An acidic protein with an oily patch poses two problems at once: a binder must cover the hydrocarbon while finding a place among the surrounding carboxylates. Such is the site on this nuclear transport factor 2 family protein from Halobacteria, approached here with a nanobody. All structures and binding effects that follow come from computation, not from measurement.

Target sequence: MPEISIEENCGNSPRKQFLSDFCVAFCERNEEAILSMLTDDVRLAIIGEKTLEGRQSVVDSIDLFVEGVSEITVENIITHGDTAAVNGVINDDSGDTHAFCEIFTFEGHTKDANIKSIDSFVIEMV

Starting nanobody: QVQLVESGGGLVQAGGSLRLSCAASGSDFSFGRVGWYRQAPGKQRELVAAIRIIFAPKYADSVKGRFTLSRDNAKNTVYLQMNSLKPEDTAVYYCNVGEGSAYWGQGTQVTVSS

The two are predicted to dock like this:
Amino acid sequence: MPEISIEENCGNSPRKQFLSDFCVAFCERNEEAILSMLTDDVRLAIIGEKTLEGRQSVVDSIDLFVEGVSEITVENIITHGDTAAVNGVINDDSGDTHAFCEIFTFEGHTKDANIKSIDSFVIEMV
Amino acid sequence: QVQLVESGGGLVQAGGSLRLSCAASGSDFSFGRVGWYRQAPGKQRELVAAIRIIFAPKYADSVKGRFTLSRDNAKNTVYLQMNSLKPEDTAVYYCNVGEGSAYWGQGTQVTVSS
């Protein structure tokens, strides 16, 4: 299970806290929490590879994101309207590092709105 | 359910190159971890290189800088480019697909002569 570090500014609004909790739920492989935070018809696009459709498909694919990962650092969470961005760094068990950015769209503007789509960008750092 | 076919092995002189292919049919080859393993006579099968969908490929120390993995999702195929081959690279090379379940191909012989 990866260790997760979240910068202090990432929890200074309800939506930022929701996304912070989502990241933690992924690292903990907390399937119930993840399911409760996604719409039934959520789309998660792993940019350049494939798209996961539906919240069960997302849960079934958690290990694509966390297996072999030792540490995840969430550096920024930015929100505007029904859209948000989360970026940070992933360190794996062998010492390799990747930068990530995930773009979220919510089903509405309320603090309780669930995630409707995720675009995930992951790039190896040299 | 997944069928794997390795190809591209053969006899090559030291310093030469080969490209191995692992072609898959059946279900979701593109969702799994793909690993290349090798087994020399009398030795245990060892991991040579692995690729996952999101993260950069991993390599055994003995092949870093000489071997390169790549993936062609449209052809459902993974390639192992082997450069600067050495006699100690002689082995049967196998591909393996799947996290938590092990689908293996039949193997392809690589022989490097000095």
């Amino acid at each position: 299970m990866p260790e997760i570090s979240i910068e202090e500014n990432c929890g200074n609004s309800p939506r930022k806290q929701f996304l912070s909790d989502f990241c933690v739920a992924f690292c903990e492989r907390n399937e119930e929490a993840i399911l409760s935070m996604l719409t039934d018809d959520v789309r998660l696009a792993i940019i350049g590879e494939k798209t996961l459709e539906g919240r069960q498909s997302v849960v079934d694919s958690i290990d694509l994101f966390v297996e072999g990962v030792s540490e995840i650092t969430v550096e920024n969470i930015i929100t505007h309207g029904d859209t948000a961005a989360v970026n940070g760094v992933i360190n794996d068990d062998s010492g390799d590092t990747h930068a990530f950015c995930e773009i979220f769209t919510f089903e509405g503007h309320t603090k309780d709105a669930n995630i409707k789509s995720i675009d995930s960008f992951v790039i190896e750092m040299v | 359910q997944v069928q794997l076919v390795e190809s591209g092995g053969g006899l090559v002189q030291a310093g030469g190159s080969l490209r191995l292919s692992c072609a898959a049919s059946g279900s979701d080859f593109s969702f799994g971890r793909v690993g290349w393993y090798r087994q020399a006579p009398g030795k245990q099968r060892e991991l040579v290189a692995a690729i996952r969908i999101i993260f950069a490929p991993k390599y055994a120390d003995s092949v870093k800088g000489r071997f390169t993995l790549s993936r062609d999702n449209a052809k459902n195929t993974v390639y192992l480019q082997m450069n600067s081959l050495k006699p100690e690279d002689t082995a049967v090379y196998y591909c393996n697909v799947g996290e938590g379940s092990a689908y293996w191909g039949q193997g392809t012989q690589v022989t490097v002569s000095s």

Numbering is sequential along each chain, not by an antibody scheme. Mutations are always in the binder, and the residues they contact are the target's. Each design is made from, and compared with, the best so far, called the reference.

Design 1 combines p.Phe31Gly in CDR1, p.Ile54Glu in CDR2 and p.Glu99Asp in CDR3. Phe31 rests on target Lys50 and Leu52, Ile54 sits among Ile46, Leu64, Phe65 and Val122, and Glu99 lies against the like-charged Glu67. The result is a predicted loss, with no reliable binding geometry. Burying a carboxylate in hydrocarbon is a plausible cause, though the missing aromatic ring may contribute.

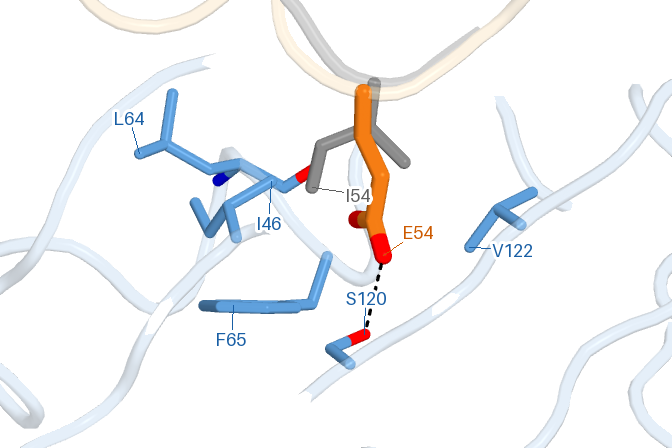
The p.Ile54Glu mutation near target Ile46, Leu64, Phe65 and Val122, with the old side chain gray, the new one orange and target residues blue. Here and below, any dashes link polar atoms that lie close in one sampled model; a bond that most other predictions lack is treated as absent in the text.

Design 2 makes p.Ile53Leu and p.Lys58Phe in CDR2. Ile53 touches target Glu49, Lys50 and Leu64, while Lys58 forms salt bridges with Asp92 and Asp96 and a hydrogen bond with Ser94. Predicted binding is essentially unchanged, so the reference stands. Leu53 keeps the same neighbours, and Phe58 leans on Ser94. Binder Arg52 now pairs with Asp96, perhaps making up for the lysine.

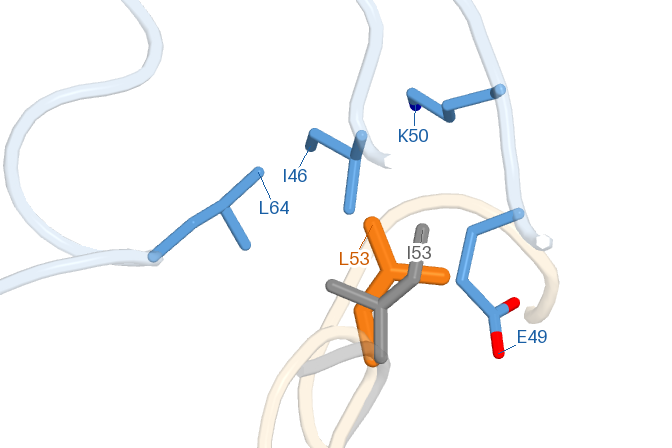
The p.Ile53Leu mutation beside target Ile46, Glu49, Lys50 and Leu64.

Design 3 brings p.Ile54Val, p.Phe55Tyr and p.Glu99Gly. Ile54 occupies the hydrophobic patch, Phe55 contacts target Phe65, Val69, Ile90, His98 and Val122, and Glu99 adjoins Glu67. A predicted gain makes this the reference. Val54 and Tyr55 preserve their packing, the tyrosine adds a hydrogen bond to the Phe65 backbone, and Gly99 withdraws from contact. Either the new bond or relief of charge repulsion could be responsible.

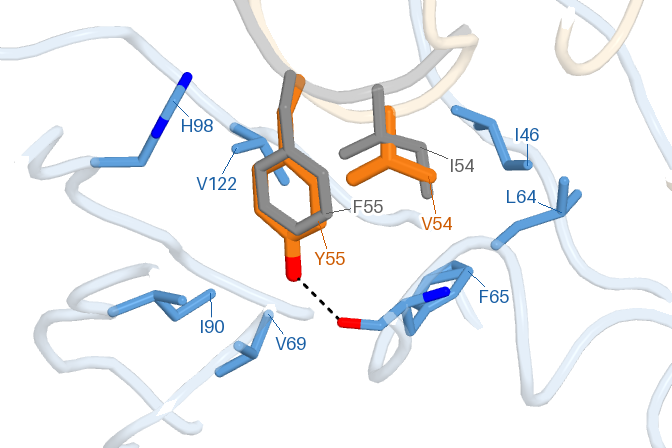
The p.Phe55Tyr and p.Ile54Val mutations among target Ile46, Leu64, Phe65, Val69, Ile90, His98 and Val122.

Design 4 carries p.Arg33Asn, p.Arg52Phe and p.Val54Ala. In the reference, Arg33 of CDR1 pairs with target Glu67, Arg52 pairs with Asp92, and Val54 sits in the patch. A large predicted loss follows, and the complex cannot be modelled reliably. Removing both cations from an acidic interface probably matters, but the three effects cannot be separated.

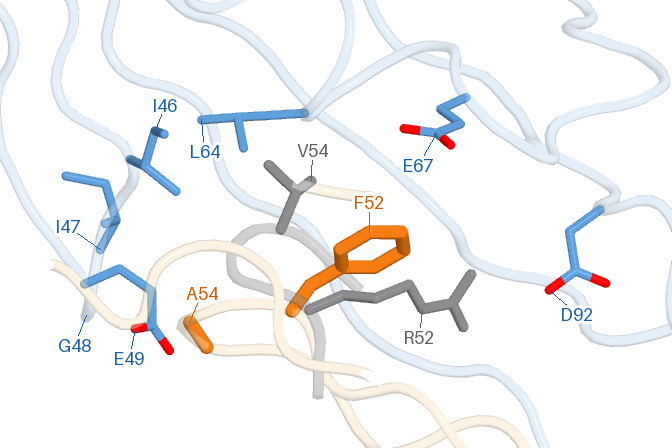
The p.Val54Ala and p.Arg52Phe mutations, laid onto the reference pose, with target Ile46, Leu64, Glu67 and Asp92.

Design 5 alters CDR1 through p.Arg33His and p.Val34Pro. Arg33 has its salt bridge to target Glu67, whereas Val34 has no lasting contact. The pair gives a predicted gain and is carried forward. His33 only grazes Glu67, Pro34 stays off the target, and binder Ser30 gains a backbone hydrogen bond to Lys50. The contacts explain little, though proline may favor a useful loop shape.

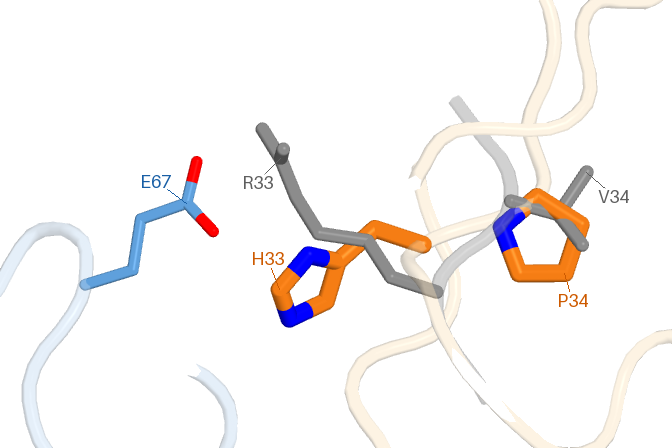
The p.Arg33His and p.Val34Pro mutations, shown with target Glu67.

Design 6 introduces p.Gly32Thr, p.Ala56Ile and p.Gly98Lys, one in each loop. Gly32 brushes target Leu64, Ala56 touches Glu124 and hydrogen-bonds through its backbone to His98, and Gly98 has no stable partner. Another predicted gain results, and the reference moves here. The binder shifts on the target: Ile56 packs against His98, Val122 and Ile123, Lys98 meets Glu67, and binder His33 bonds to the Leu64 backbone. Thr32 remains peripheral. Broader nonpolar contact and a cation beside an acid may both help.

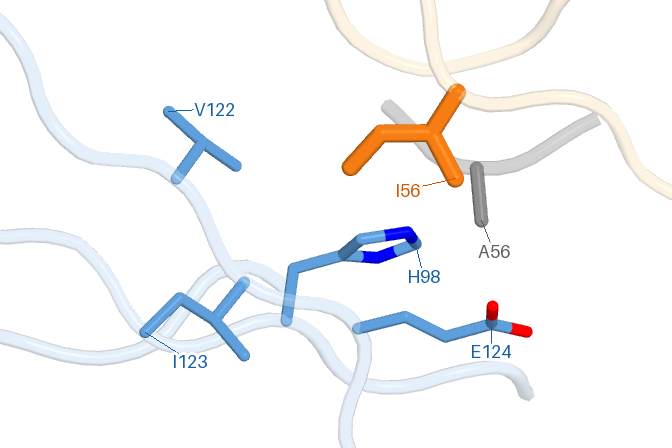
The p.Ala56Ile mutation next to target His98, Val122, Ile123 and Glu124.

Design 7 pairs p.Phe31Leu with p.Gly100Arg. Phe31 now lies on target Leu52, Asp60 and Ser61, and the backbone of Gly100 in CDR3 bonds to Asp63. This is a predicted gain, and both mutations enter the reference. Leu31 retains Leu52 and Asp60, while Arg100 forms a salt bridge with Glu31. That ion pair is an appealing explanation, although another, between binder Arg71 and Glu49, disappears.

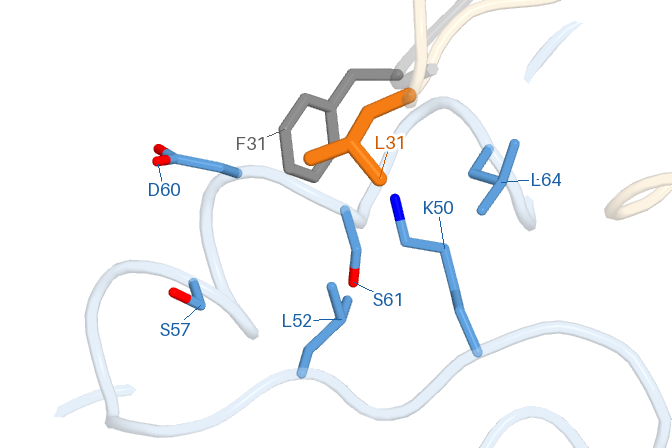
The p.Phe31Leu mutation near target Lys50, Leu52, Asp60 and Ser61.

Design 8 contains p.Phe29Leu and p.Val54Ala. Phe29 in CDR1 has no persistent contact; Val54 touches target Ile46, Phe65 and Val122 and shares a main-chain hydrogen bond with Leu64. The prediction hardly moves, and the reference is kept. Leu29 stays clear of the target, while Ala54 retains Val122 and the hydrogen bond, which may matter more than side-chain bulk.

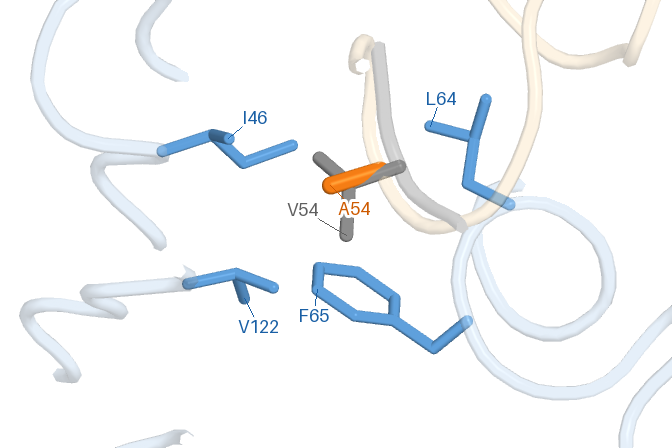
The p.Val54Ala mutation facing target Ile46, Leu64, Phe65 and Val122.

Design 9 joins p.Val54Ala, in the same patch, to p.Ser101Gly and p.Ala102Ser, at CDR3 positions that do not engage the target. Neither gain nor loss is predicted. Ala54 behaves as before and the other two remain unengaged, which probably explains the indifference.

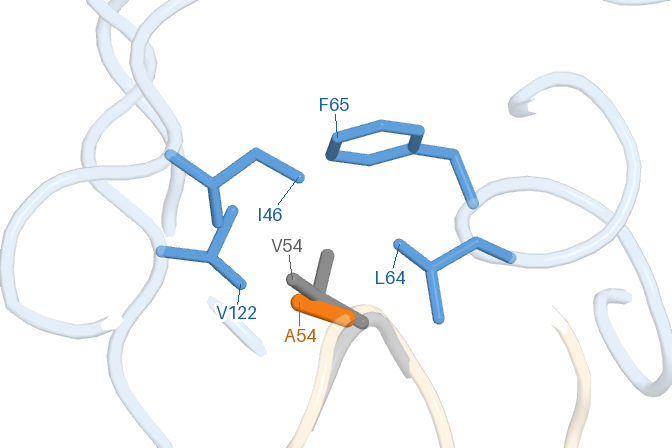
Target Ile46, Leu64, Phe65 and Val122 around the p.Val54Ala mutation.

Design 10 groups p.Val54Ala with p.Pro57Ile and p.Ala102Ser. Of the old residues, only Val54 holds a steady contact. Predicted binding stays level. Ala54 again keeps Leu64 and Val122, and Ile57 finds no partner, suggesting that CDR2 does not depend on this proline.

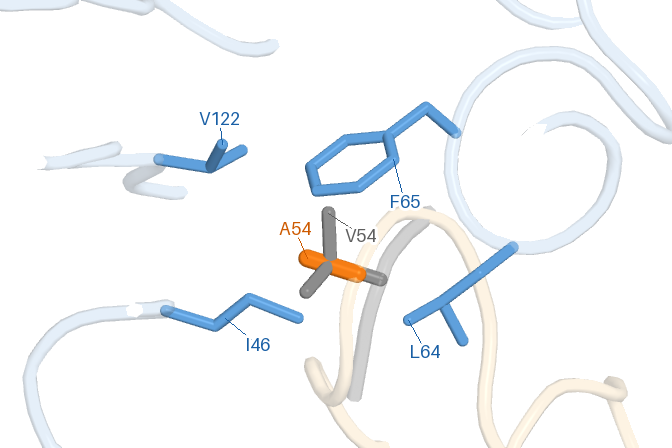
The p.Val54Ala mutation with target Ile46, Leu64, Phe65 and Val122.

Design 11 applies p.Tyr55His, p.Lys58His and p.Gly99Asp. By now Tyr55 lies across target Ile46, Glu49, Lys50 and Leu64; Lys58 pairs with Asp96, and Gly99 skims Asp63 and Glu67. The predicted loss is large. His55 touches only Glu49, His58 offers Asp96 a hydrogen bond in place of the salt bridge, and binder His33 loses its bond to Glu67. Asp99 finds no partner. Trading positive charge for negative near target acids may well contribute.

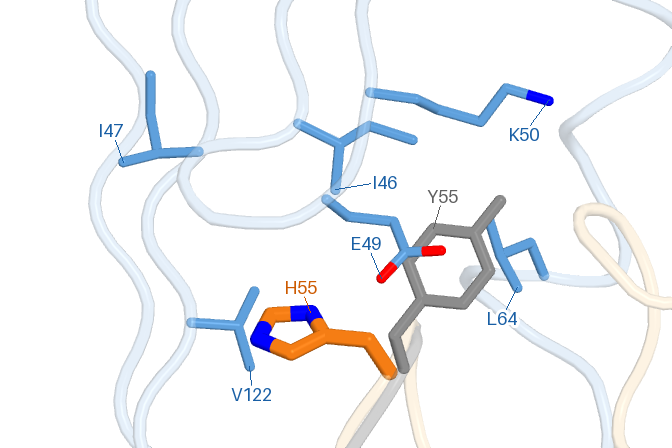
The p.Tyr55His mutation beside target Ile46, Glu49, Lys50 and Leu64.

Design 12 has just p.Val54Ala and p.Ala102Ser, the first in the patch and the second out of contact. No appreciable change is predicted. Ala54 holds the Leu64 bond and Val122 while Ser102 touches nothing steadily, the clearest sign that valine's extra methyl groups add little.

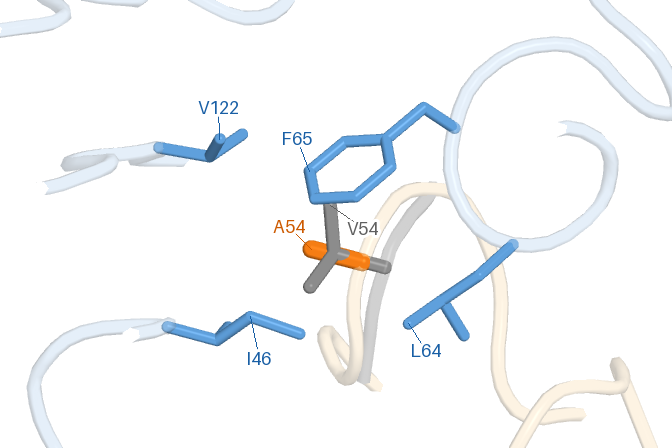
Target Ile46, Leu64, Phe65 and Val122 at the site of p.Val54Ala.

Design 13 makes p.Thr32Asp and p.Arg100Tyr. Thr32 lightly touches target Leu64, and Arg100 pairs with Glu31. Together they bring a large predicted loss, leaving no dependable model of the complex. An acid added and a cation removed would both be expected to suit this surface poorly.

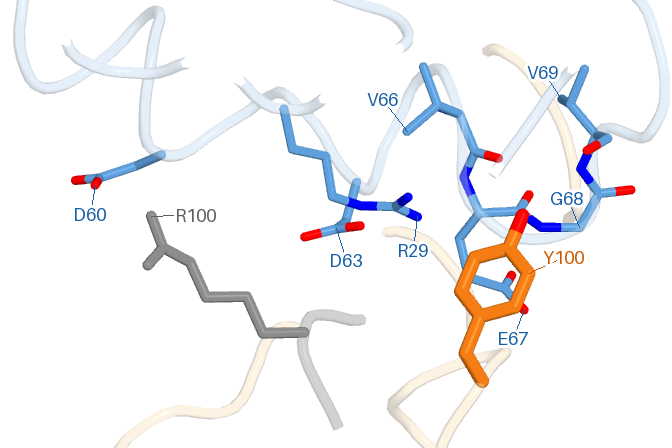
The p.Arg100Tyr mutation, laid onto the reference pose, with target Arg29, Asp60, Asp63 and Glu67.

Design 14 combines p.His33Asn, p.Tyr55Gly and p.Lys98Ser. His33 packs against and hydrogen-bonds to target Leu64 and Glu67, Tyr55 spans Ile46, Glu49, Lys50 and Leu64, and Lys98 rests on Glu67. Here too the predicted loss is large, and no credible pose emerges. Both partners of Glu67 change along with the tyrosine, so the cause may be shared.

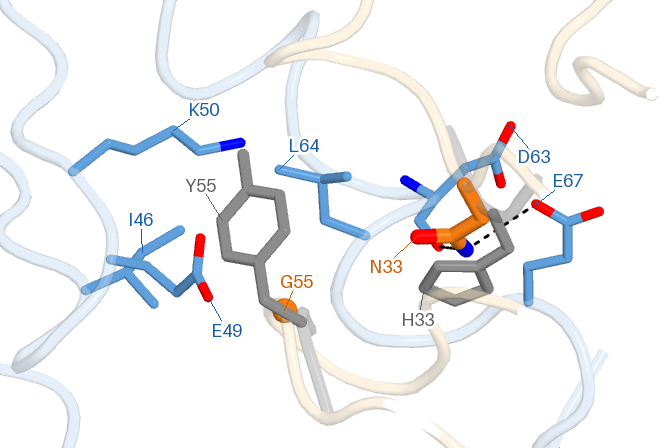
The p.His33Asn and p.Tyr55Gly mutations near target Ile46, Glu49, Lys50, Leu64 and Glu67.

Design 15 carries p.Val54Ala, p.Tyr55Gly and p.Lys98Ser, replacing two residues that pack around target Ile46 and the lysine on Glu67. The outcome is a large predicted loss. Ala54 keeps Leu64 and Val122, Gly55 scarcely reaches Glu49, and Ser98 hydrogen-bonds to Glu67. Binder Arg52 loses its salt bridge with Asp93. Reduced packing, lost charge or both could be at work.

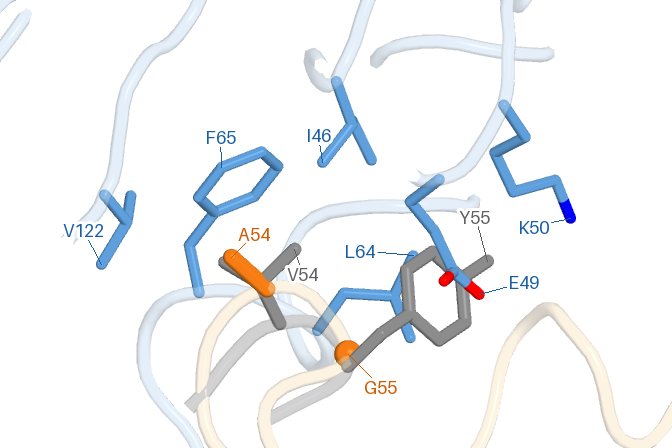
The p.Val54Ala and p.Tyr55Gly mutations among target Ile46, Glu49, Lys50, Leu64, Phe65 and Val122.

Design 16 takes p.Val54Ala and p.Tyr55Gly, at those same packing positions, with p.Thr32Ser at the edge of target Leu64. Predicted binding is about equal to the reference, which stays. Ala54 touches Phe65 and Val122, Gly55 and Ser32 make only glancing contact, and binder Arg71 regains Glu49. The tyrosine ring thus appears dispensable here. Comparison with design 15 points to Lys98 as important, although Ser32 could instead be compensating.

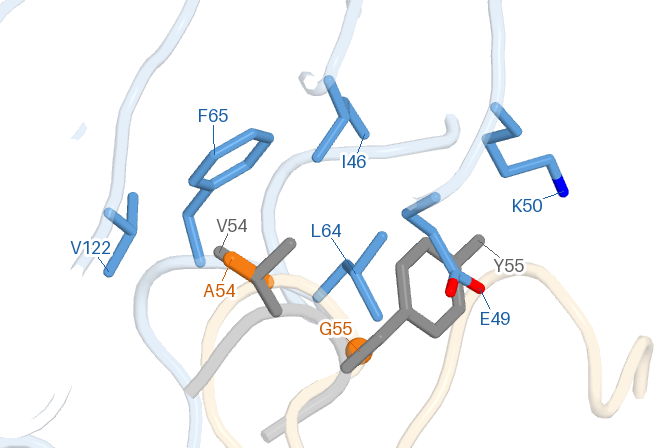
Target Ile46, Glu49, Lys50, Leu64, Phe65 and Val122 around p.Val54Ala and p.Tyr55Gly.

The best overall is design 7, which accumulates the mutations of designs 3, 5, 6 and 7. It shows a large predicted gain over the start, with a confidently modelled interface.

Final nanobody: QVQLVESGGGLVQAGGSLRLSCAASGSDFSLTHPGWYRQAPGKQRELVAAIRIVYIPKYADSVKGRFTLSRDNAKNTVYLQMNSLKPEDTAVYYCNVKGRSAYWGQGTQVTVSS

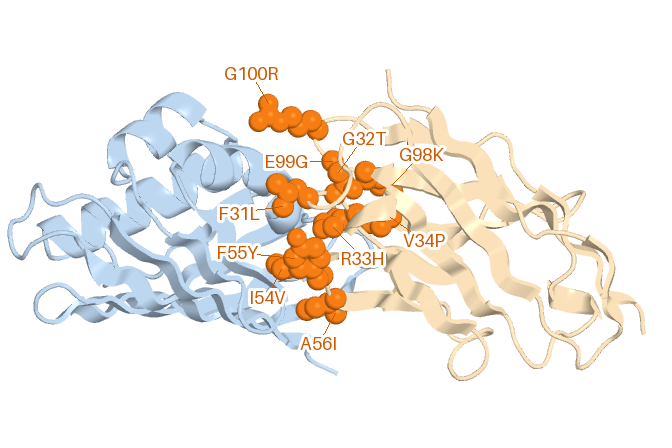
The final complex, with the target pale blue, the binder pale orange and side chains that differ from the start as orange spheres.

The predictions favor a nonpolar CDR2 centre flanked by cations. Binder Ile53 and Ile56 cover target Ile90, His98, Val122 and Ile123. Position 54 suits a small hydrophobe, valine or alanine, whose backbone bonds to Leu64, while Tyr55 packs broadly but can be spared in at least one setting. In CDR1, Leu31 covers Leu52, and His33 supplies hydrogen bonds to Leu64 and Glu67. Around this centre, the models favor binder Arg52 for Asp92 and Asp93, Lys58 for Asp96, Lys98 for Glu67 and Arg100 for Glu31. They disfavor designs that place acids at 32, 54 or 99, or that strip positive charge from 52, 98 or 100, though each of those mutations is seen only in combination with others.